Interviewer: How does a nanobody grip a site where exposed backbone, greasy helix side chains and charged groups all lie close together? The target is endoribonuclease YbeY from Planctomycetota.

Target: MRITITNLQNAYPIKRQRIREVVKTALCRKKVDAELSIVFVDKDEITRLNKKFLGRKGPTDVLSFPLETNAKCITGEVVVCVPMAIEYAAGAKTEVEGEIMLYVVHGVLHLLGYDDADNKSADTMHRVEKEILAKLGYTVADS

Starting nanobody: EVQLVESGGGLVQAGGSLRLSCVASGIDISNNVMAWYRQPPGNERDWVATIYLDVTIYADSVKGRFTVSRDNAKNTLYLQMNSLEPEDTATYYCWDVNNKIWGQGTLVTVSS

Co-folded model of the target and the binder:
Amino acid sequence: MRITITNLQNAYPIKRQRIREVVKTALCRKKVDAELSIVFVDKDEITRLNKKFLGRKGPTDVLSFPLETNAKCITGEVVVCVPMAIEYAAGAKTEVEGEIMLYVVHGVLHLLGYDDADNKSADTMHRVEKEILAKLGYTVADS
Amino acid sequence: EVQLVESGGGLVQAGGSLRLSCVASGIDISNNVMAWYRQPPGNERDWVATIYLDVTIYADSVKGRFTVSRDNAKNTLYLQMNSLEPEDTATYYCWDVNNKIWGQGTLVTVSS
């Protein structure tokens, strides 16, 4: 497995080793190799990507872009908006770093085939997110 | 013109205190994510602190010694620096995350 981390924002420093640990923990739920790119951006960049690739307006918290995938390897990119994590954590009275890690995990789980299209899938995904984050000492709000 | 202007830097003895100000003009920073950075001589800019509304986050190297705050009526961001060490010597910059604007910087020199 290969995890590439790119930081393109200046709102909060990215703890690269902690990001790698979170991503590796999420990947351990599937027996596949992975080549993942995790990119941290501001609102302007994620708004541009959201419009360009999904035809959606405005910023969003996280985007997942599946790339070439075969029986041996999952390849994809997760794009995380750090300012939105800060803003959400302030409103929810939770830890900023935990919110950032949740966005990373959420994006990776989508690349692994999880979805939140119905209530049962969403409940499963939220439970898995909490389990992964708890292993690394992060607590996130119940929703 | 839209700008951020830092002030309050200077020469101070180790163990001393300084309060930096960052006055914004042409933009309202009340609801923005704002940060302080510092650039030691000959080095890259290092993150110091981030503030959004009542949430403050600090670099480990300054935690417990520095306090970031803002006065929305004065459109001003502050950095209170206590127990200063020679390693705190740097040019200090404020950064508006939302508008992507740097200030010009204010030099802090901490002598032993």

Designer: It needs hydrogen bonds, nonpolar surface and opposite charges in the right places. At the start, its framework meets the target's Asn10 to Pro13 loop, CDR1 and CDR2 meet the helix bearing Ile86, and CDR3 reaches Asp42 and Asp44. Numbering is sequential along each chain, not an antibody scheme. All structures and binding effects here are computed, not measured.

Interviewer: How does the first trial, A35V, compare with the starting baseline?

Designer: It is predicted to bind more tightly. Ala35 in CDR1 only grazes the target's Asn10, whereas valine rests against Ala11. The added methyl groups probably fill a small gap. Val35 joins the baseline.

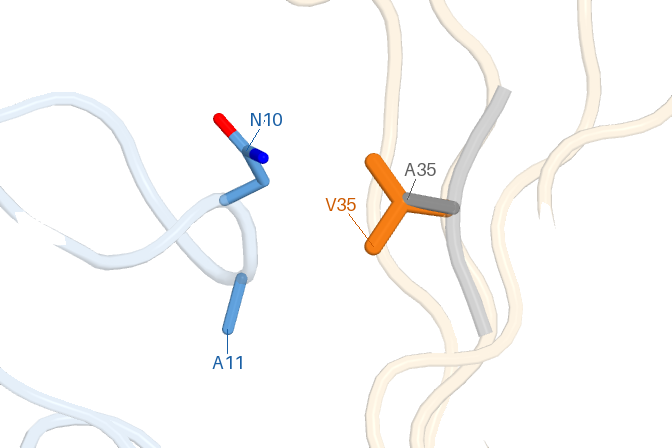
A35V beside target Asn10 and Ala11, with the old side chain gray, the new one orange and target residues blue. In every panel, a dashed line is a polar contact in that particular model; only those that persist from model to model count as bonds in the text.

Interviewer: Does T50W+W95T reduce binding?

Designer: Yes, sharply, in the prediction. In the baseline, CDR2's Thr50 hydrogen-bonds to the target's Ala11 backbone, and CDR3's Trp95 lies against Asn10. The variant has no reliable placement. Crowding at 50 or lost surface at 95 could be responsible, and we keep neither change.

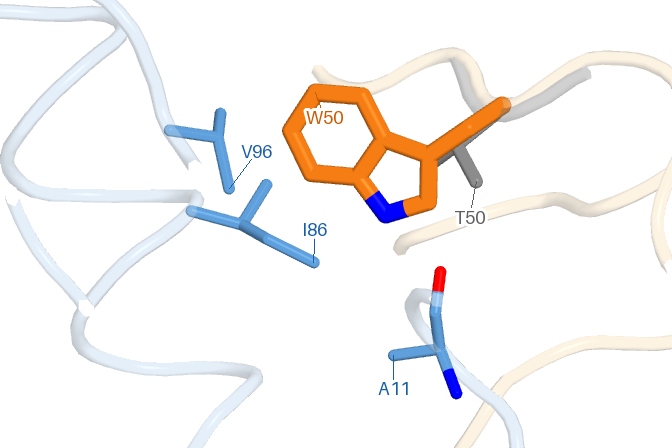
T50W laid onto the earlier pose, near target Ala11, Ile86 and Val96.

Interviewer: Can you tell me whether V35L+T50S damages the interface?

Designer: Yes, predicted binding suffers badly. The binder's Val35 and Thr50 both meet target Ala11, and with both replaced the docking becomes uncertain. Leucine may be too long, or serine too small to support its neighbors. The baseline stays.

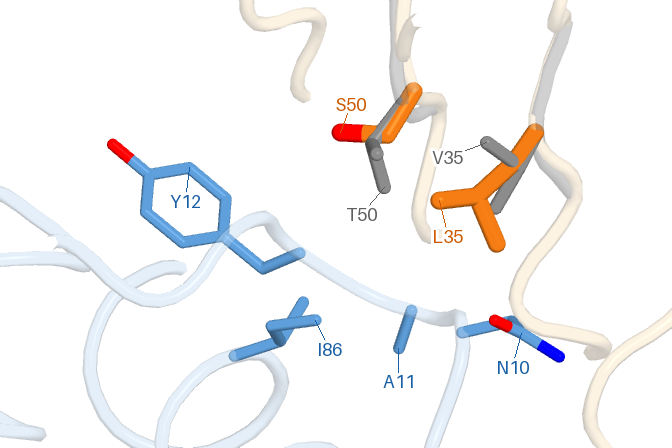
V35L+T50S laid onto the earlier pose, near target Asn10, Ala11, Tyr12 and Ile86.

Interviewer: Should I worry about Y52H+K100F?

Designer: Yes, binding is predicted to worsen greatly. CDR2's Tyr52 covers the target's Ile86, Glu87 and Ala90, while CDR3's Lys100 forms salt bridges with Asp42 and Asp44. Histidine offers less nonpolar surface and phenylalanine no charge, but without a dependable pose I can't divide the blame. Both are dropped.

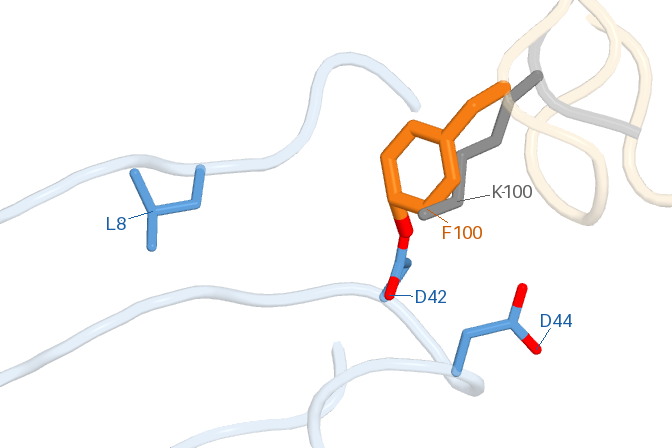
K100F near target Leu8, Asp42 and Asp44.

Interviewer: If we introduce V33P+I57L, should we expect improvement?

Designer: No, expect a steep decline. CDR1's Val33 leans on target Ile86, but proline makes no lasting contact. In CDR2, leucine at 57 meets target Tyr12 and Val96 just as isoleucine does. That makes proline, which also constrains the backbone, the likelier cause. The pair is set aside.

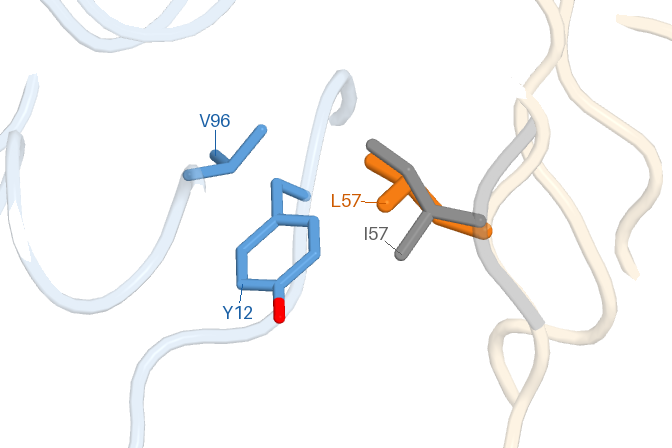
I57L beside target Tyr12 and Val96.

Interviewer: Does T50S alone do anything to binding?

Designer: Yes, it is predicted to weaken it. Serine keeps the hydrogen bond to the target's Ala11 backbone, so threonine's methyl group seems to matter, perhaps by filling space or steadying the hydroxyl. The loss is milder than with V35L+T50S, suggesting that leucine adds harm there. Thr50 stays.

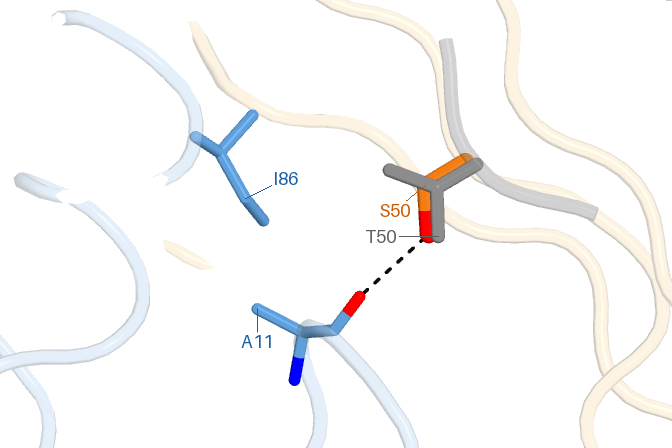
T50S near target Ala11 and Ile86.

Interviewer: Describe how Y52G+I57V binds relative to the baseline.

Designer: Far more weakly, by prediction, with no settled position on the target. Glycine removes the ring covering target Ile86, Glu87 and Ala90, and valine shortens the side chain facing Tyr12 and Val96. Together they probably strip too much surface from CDR2, so neither is kept.

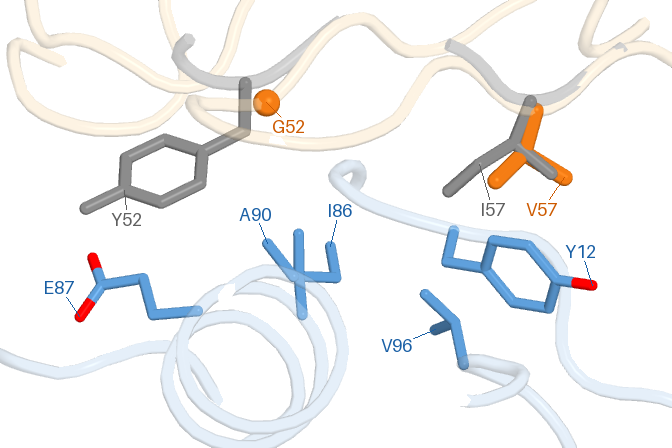
Y52G+I57V laid onto the earlier pose, near target Tyr12, Ile86, Glu87, Ala90 and Val96.

Interviewer: Does Y52N reduce binding?

Designer: Yes, the predicted drop is large. This change alone leaves the pose in doubt. Short, polar asparagine presumably cannot cover the target helix from Ile86 to Ala90 as a broad aromatic ring does. We retain Tyr52.

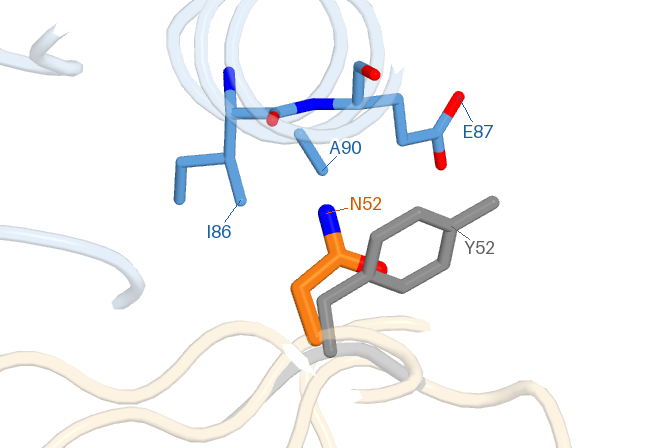
Y52N laid onto the earlier pose, near target Ile86, Glu87 and Ala90.

Interviewer: Would V55Y+V97F damage the interface?

Designer: Yes, modelled binding suffers heavily. CDR2's Val55 touches target Ala90, and CDR3's Val97 sits against Ala11 and Pro83. With rings at both positions, no trustworthy complex emerges. Either may be too bulky, so both valines stay.

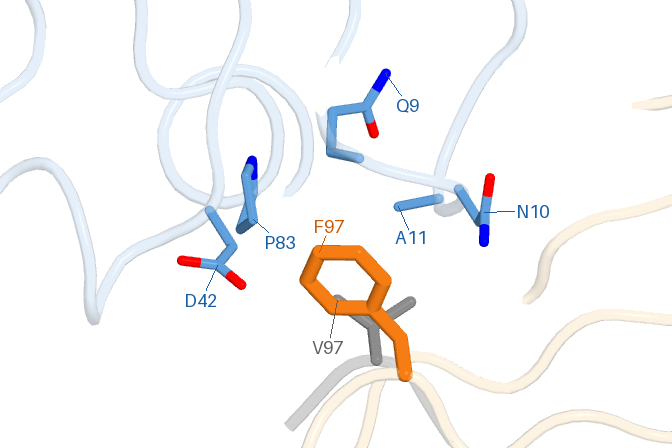
V97F near target Gln9, Asn10, Ala11, Asp42 and Pro83.

Interviewer: Is V33L+V97I anything to worry about?

Designer: Yes, predicted binding is much worse. The binder's valines meet target Ile86, Ala11 and Pro83. Each gains just one carbon, yet the placement becomes unreliable. Leucine's different branching or tight space at 97 might explain it, though the contacts don't say. The baseline is unchanged.

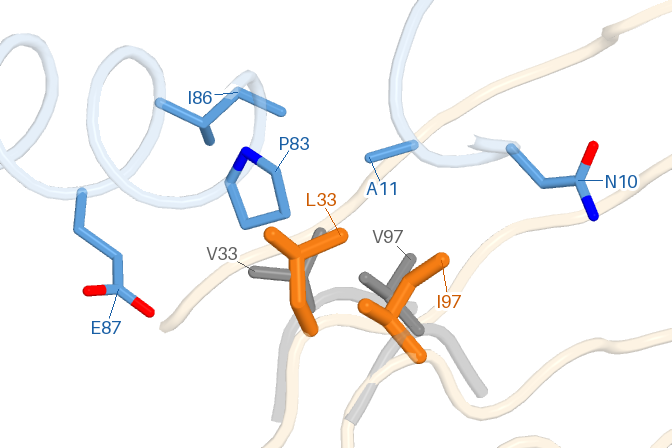
V33L+V97I near target Asn10, Ala11, Pro83, Ile86 and Glu87.

Interviewer: Should we expect V35H to improve the binder?

Designer: No, expect a large decline. Valine fits against target Ala11, while histidine yields no convincing pose. The space seems to suit a compact nonpolar group, and a larger ring with nitrogens needing partners is a poor match. Val35 remains.

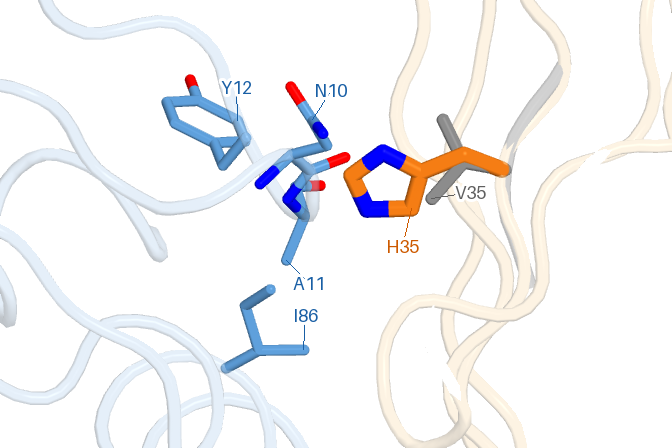
V35H laid onto the earlier pose, near target Asn10, Ala11, Tyr12 and Ile86.

Interviewer: Does K100N affect binding at all?

Designer: Yes, it greatly weakens predicted binding, and the docking is uncertain. Asparagine is polar, but lacks the charge and reach that let lysine pair with target Asp42 and Asp44. That pairing probably anchors CDR3, and we keep Lys100.

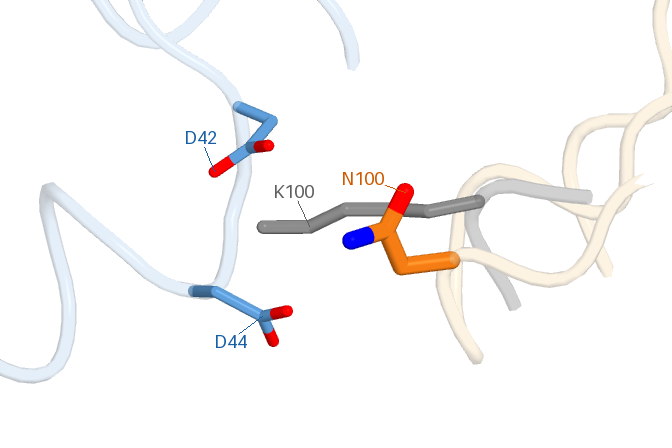
K100N near target Asp42 and Asp44.

Interviewer: How does V33I compare with the baseline?

Designer: It is predicted to bind more tightly. Isoleucine preserves valine's contact with target Ile86 and also reaches Pro83. It branches next to the backbone as valine does, so it probably extends the fit without disturbing it. Ile33 enters the baseline.

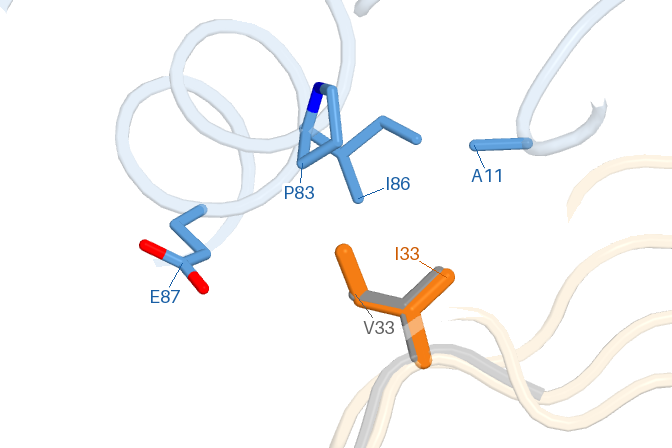
V33I near target Ala11, Pro83, Ile86 and Glu87.

Interviewer: Does I33Y reduce binding?

Designer: Yes, severely, according to the prediction. Isoleucine nestles against target Pro83 and Ile86, whereas the tyrosine variant cannot be placed with confidence. Its long, rigid ring probably overfills that space. Ile33 stays.

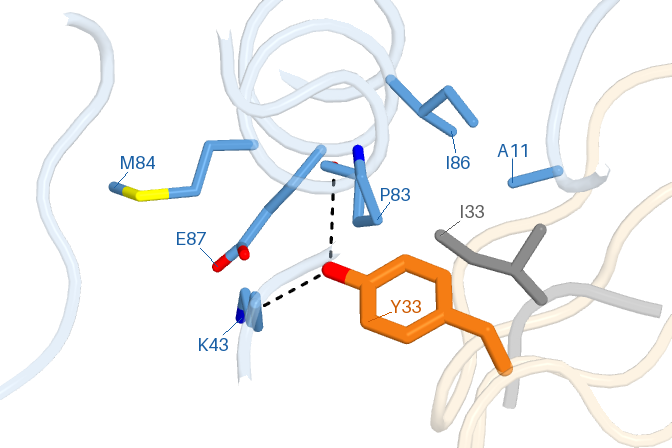
I33Y near target Ala11, Lys43, Pro83, Met84, Ile86 and Glu87.

Interviewer: Can you say whether Y52F damages the interface?

Designer: Yes, predicted binding suffers, though less than with asparagine. Phenylalanine still covers target Ile86, Glu87 and Ala90, so the ring appears sufficient to hold the pose. Tyrosine's hydroxyl seems to add something that the contacts don't explain. We keep Tyr52.

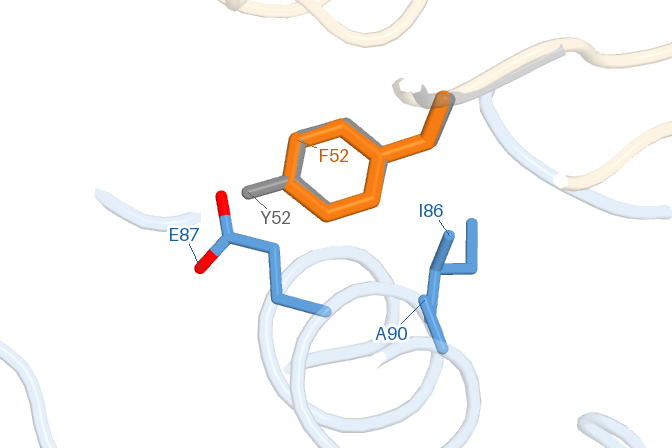
Y52F beside target Ile86, Glu87 and Ala90.

Interviewer: Should I be concerned about I57L+W95Y?

Designer: No, it is predicted to enhance binding. Leu57 meets target Tyr12 and Val96 as isoleucine does, and Tyr95 takes over tryptophan's place against Asn10. The partners are the same, so subtler shape matching may be at work, and neither change can take sole credit. Both are carried forward. Leucine's presence here also supports suspecting proline in V33P+I57L.

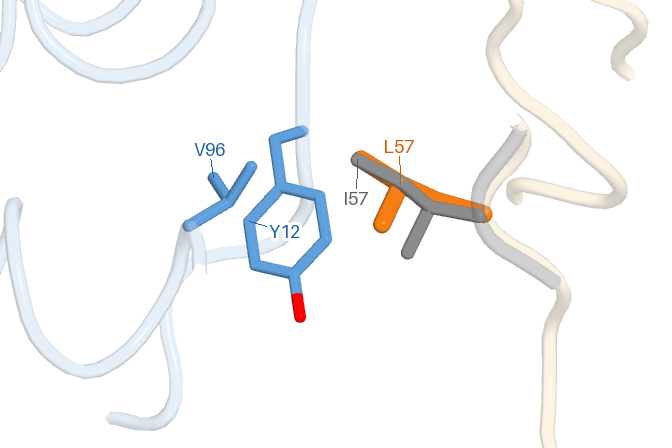
I57L beside target Tyr12 and Val96.

Interviewer: Which design is best overall?

Designer: The one with V33I+A35V+I57L+W95Y. It is predicted to bind far better than the start, with a confidently modelled interface.

Final nanobody: EVQLVESGGGLVQAGGSLRLSCVASGIDISNNIMVWYRQPPGNERDWVATIYLDVTLYADSVKGRFTVSRDNAKNTLYLQMNSLEPEDTATYYCYDVNNKIWGQGTLVTVSS

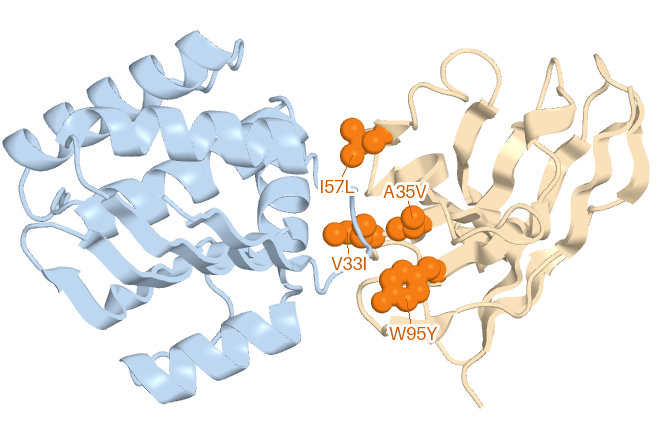
The final complex, with the target pale blue, the binder pale orange and side chains that differ from the start as orange spheres.

Interviewer: What does this target want from a binder?

Designer: Along the target's Asn10 to Pro13 loop, the predictions favor compact Val35, Thr50 bonding to the backbone, and an aromatic residue at 95. Framework Tyr37, which bonds to the Asn10 backbone, and Trp47, against Tyr12 and Pro13, contribute too, though neither is varied.

Against the target's helices, they favor Ile33 at Pro83 and Ile86, tyrosine's ring at 52, and an aliphatic side chain such as Leu57 at Val96. They also favor positive Lys100, which still pairs with target Asp42 in the final model. The starting salt bridges from Lys100 to target Asp44 and from Asp54 to target Lys93 no longer appear.

They disfavor rings at 33 and 35, trimming Thr50 or Tyr52, and neutralizing Lys100. Enlarging Val55 or Val97 looks risky, though the evidence comes only from paired changes. The predicted gains come from modest adjustments of shape that preserve each position's chemistry.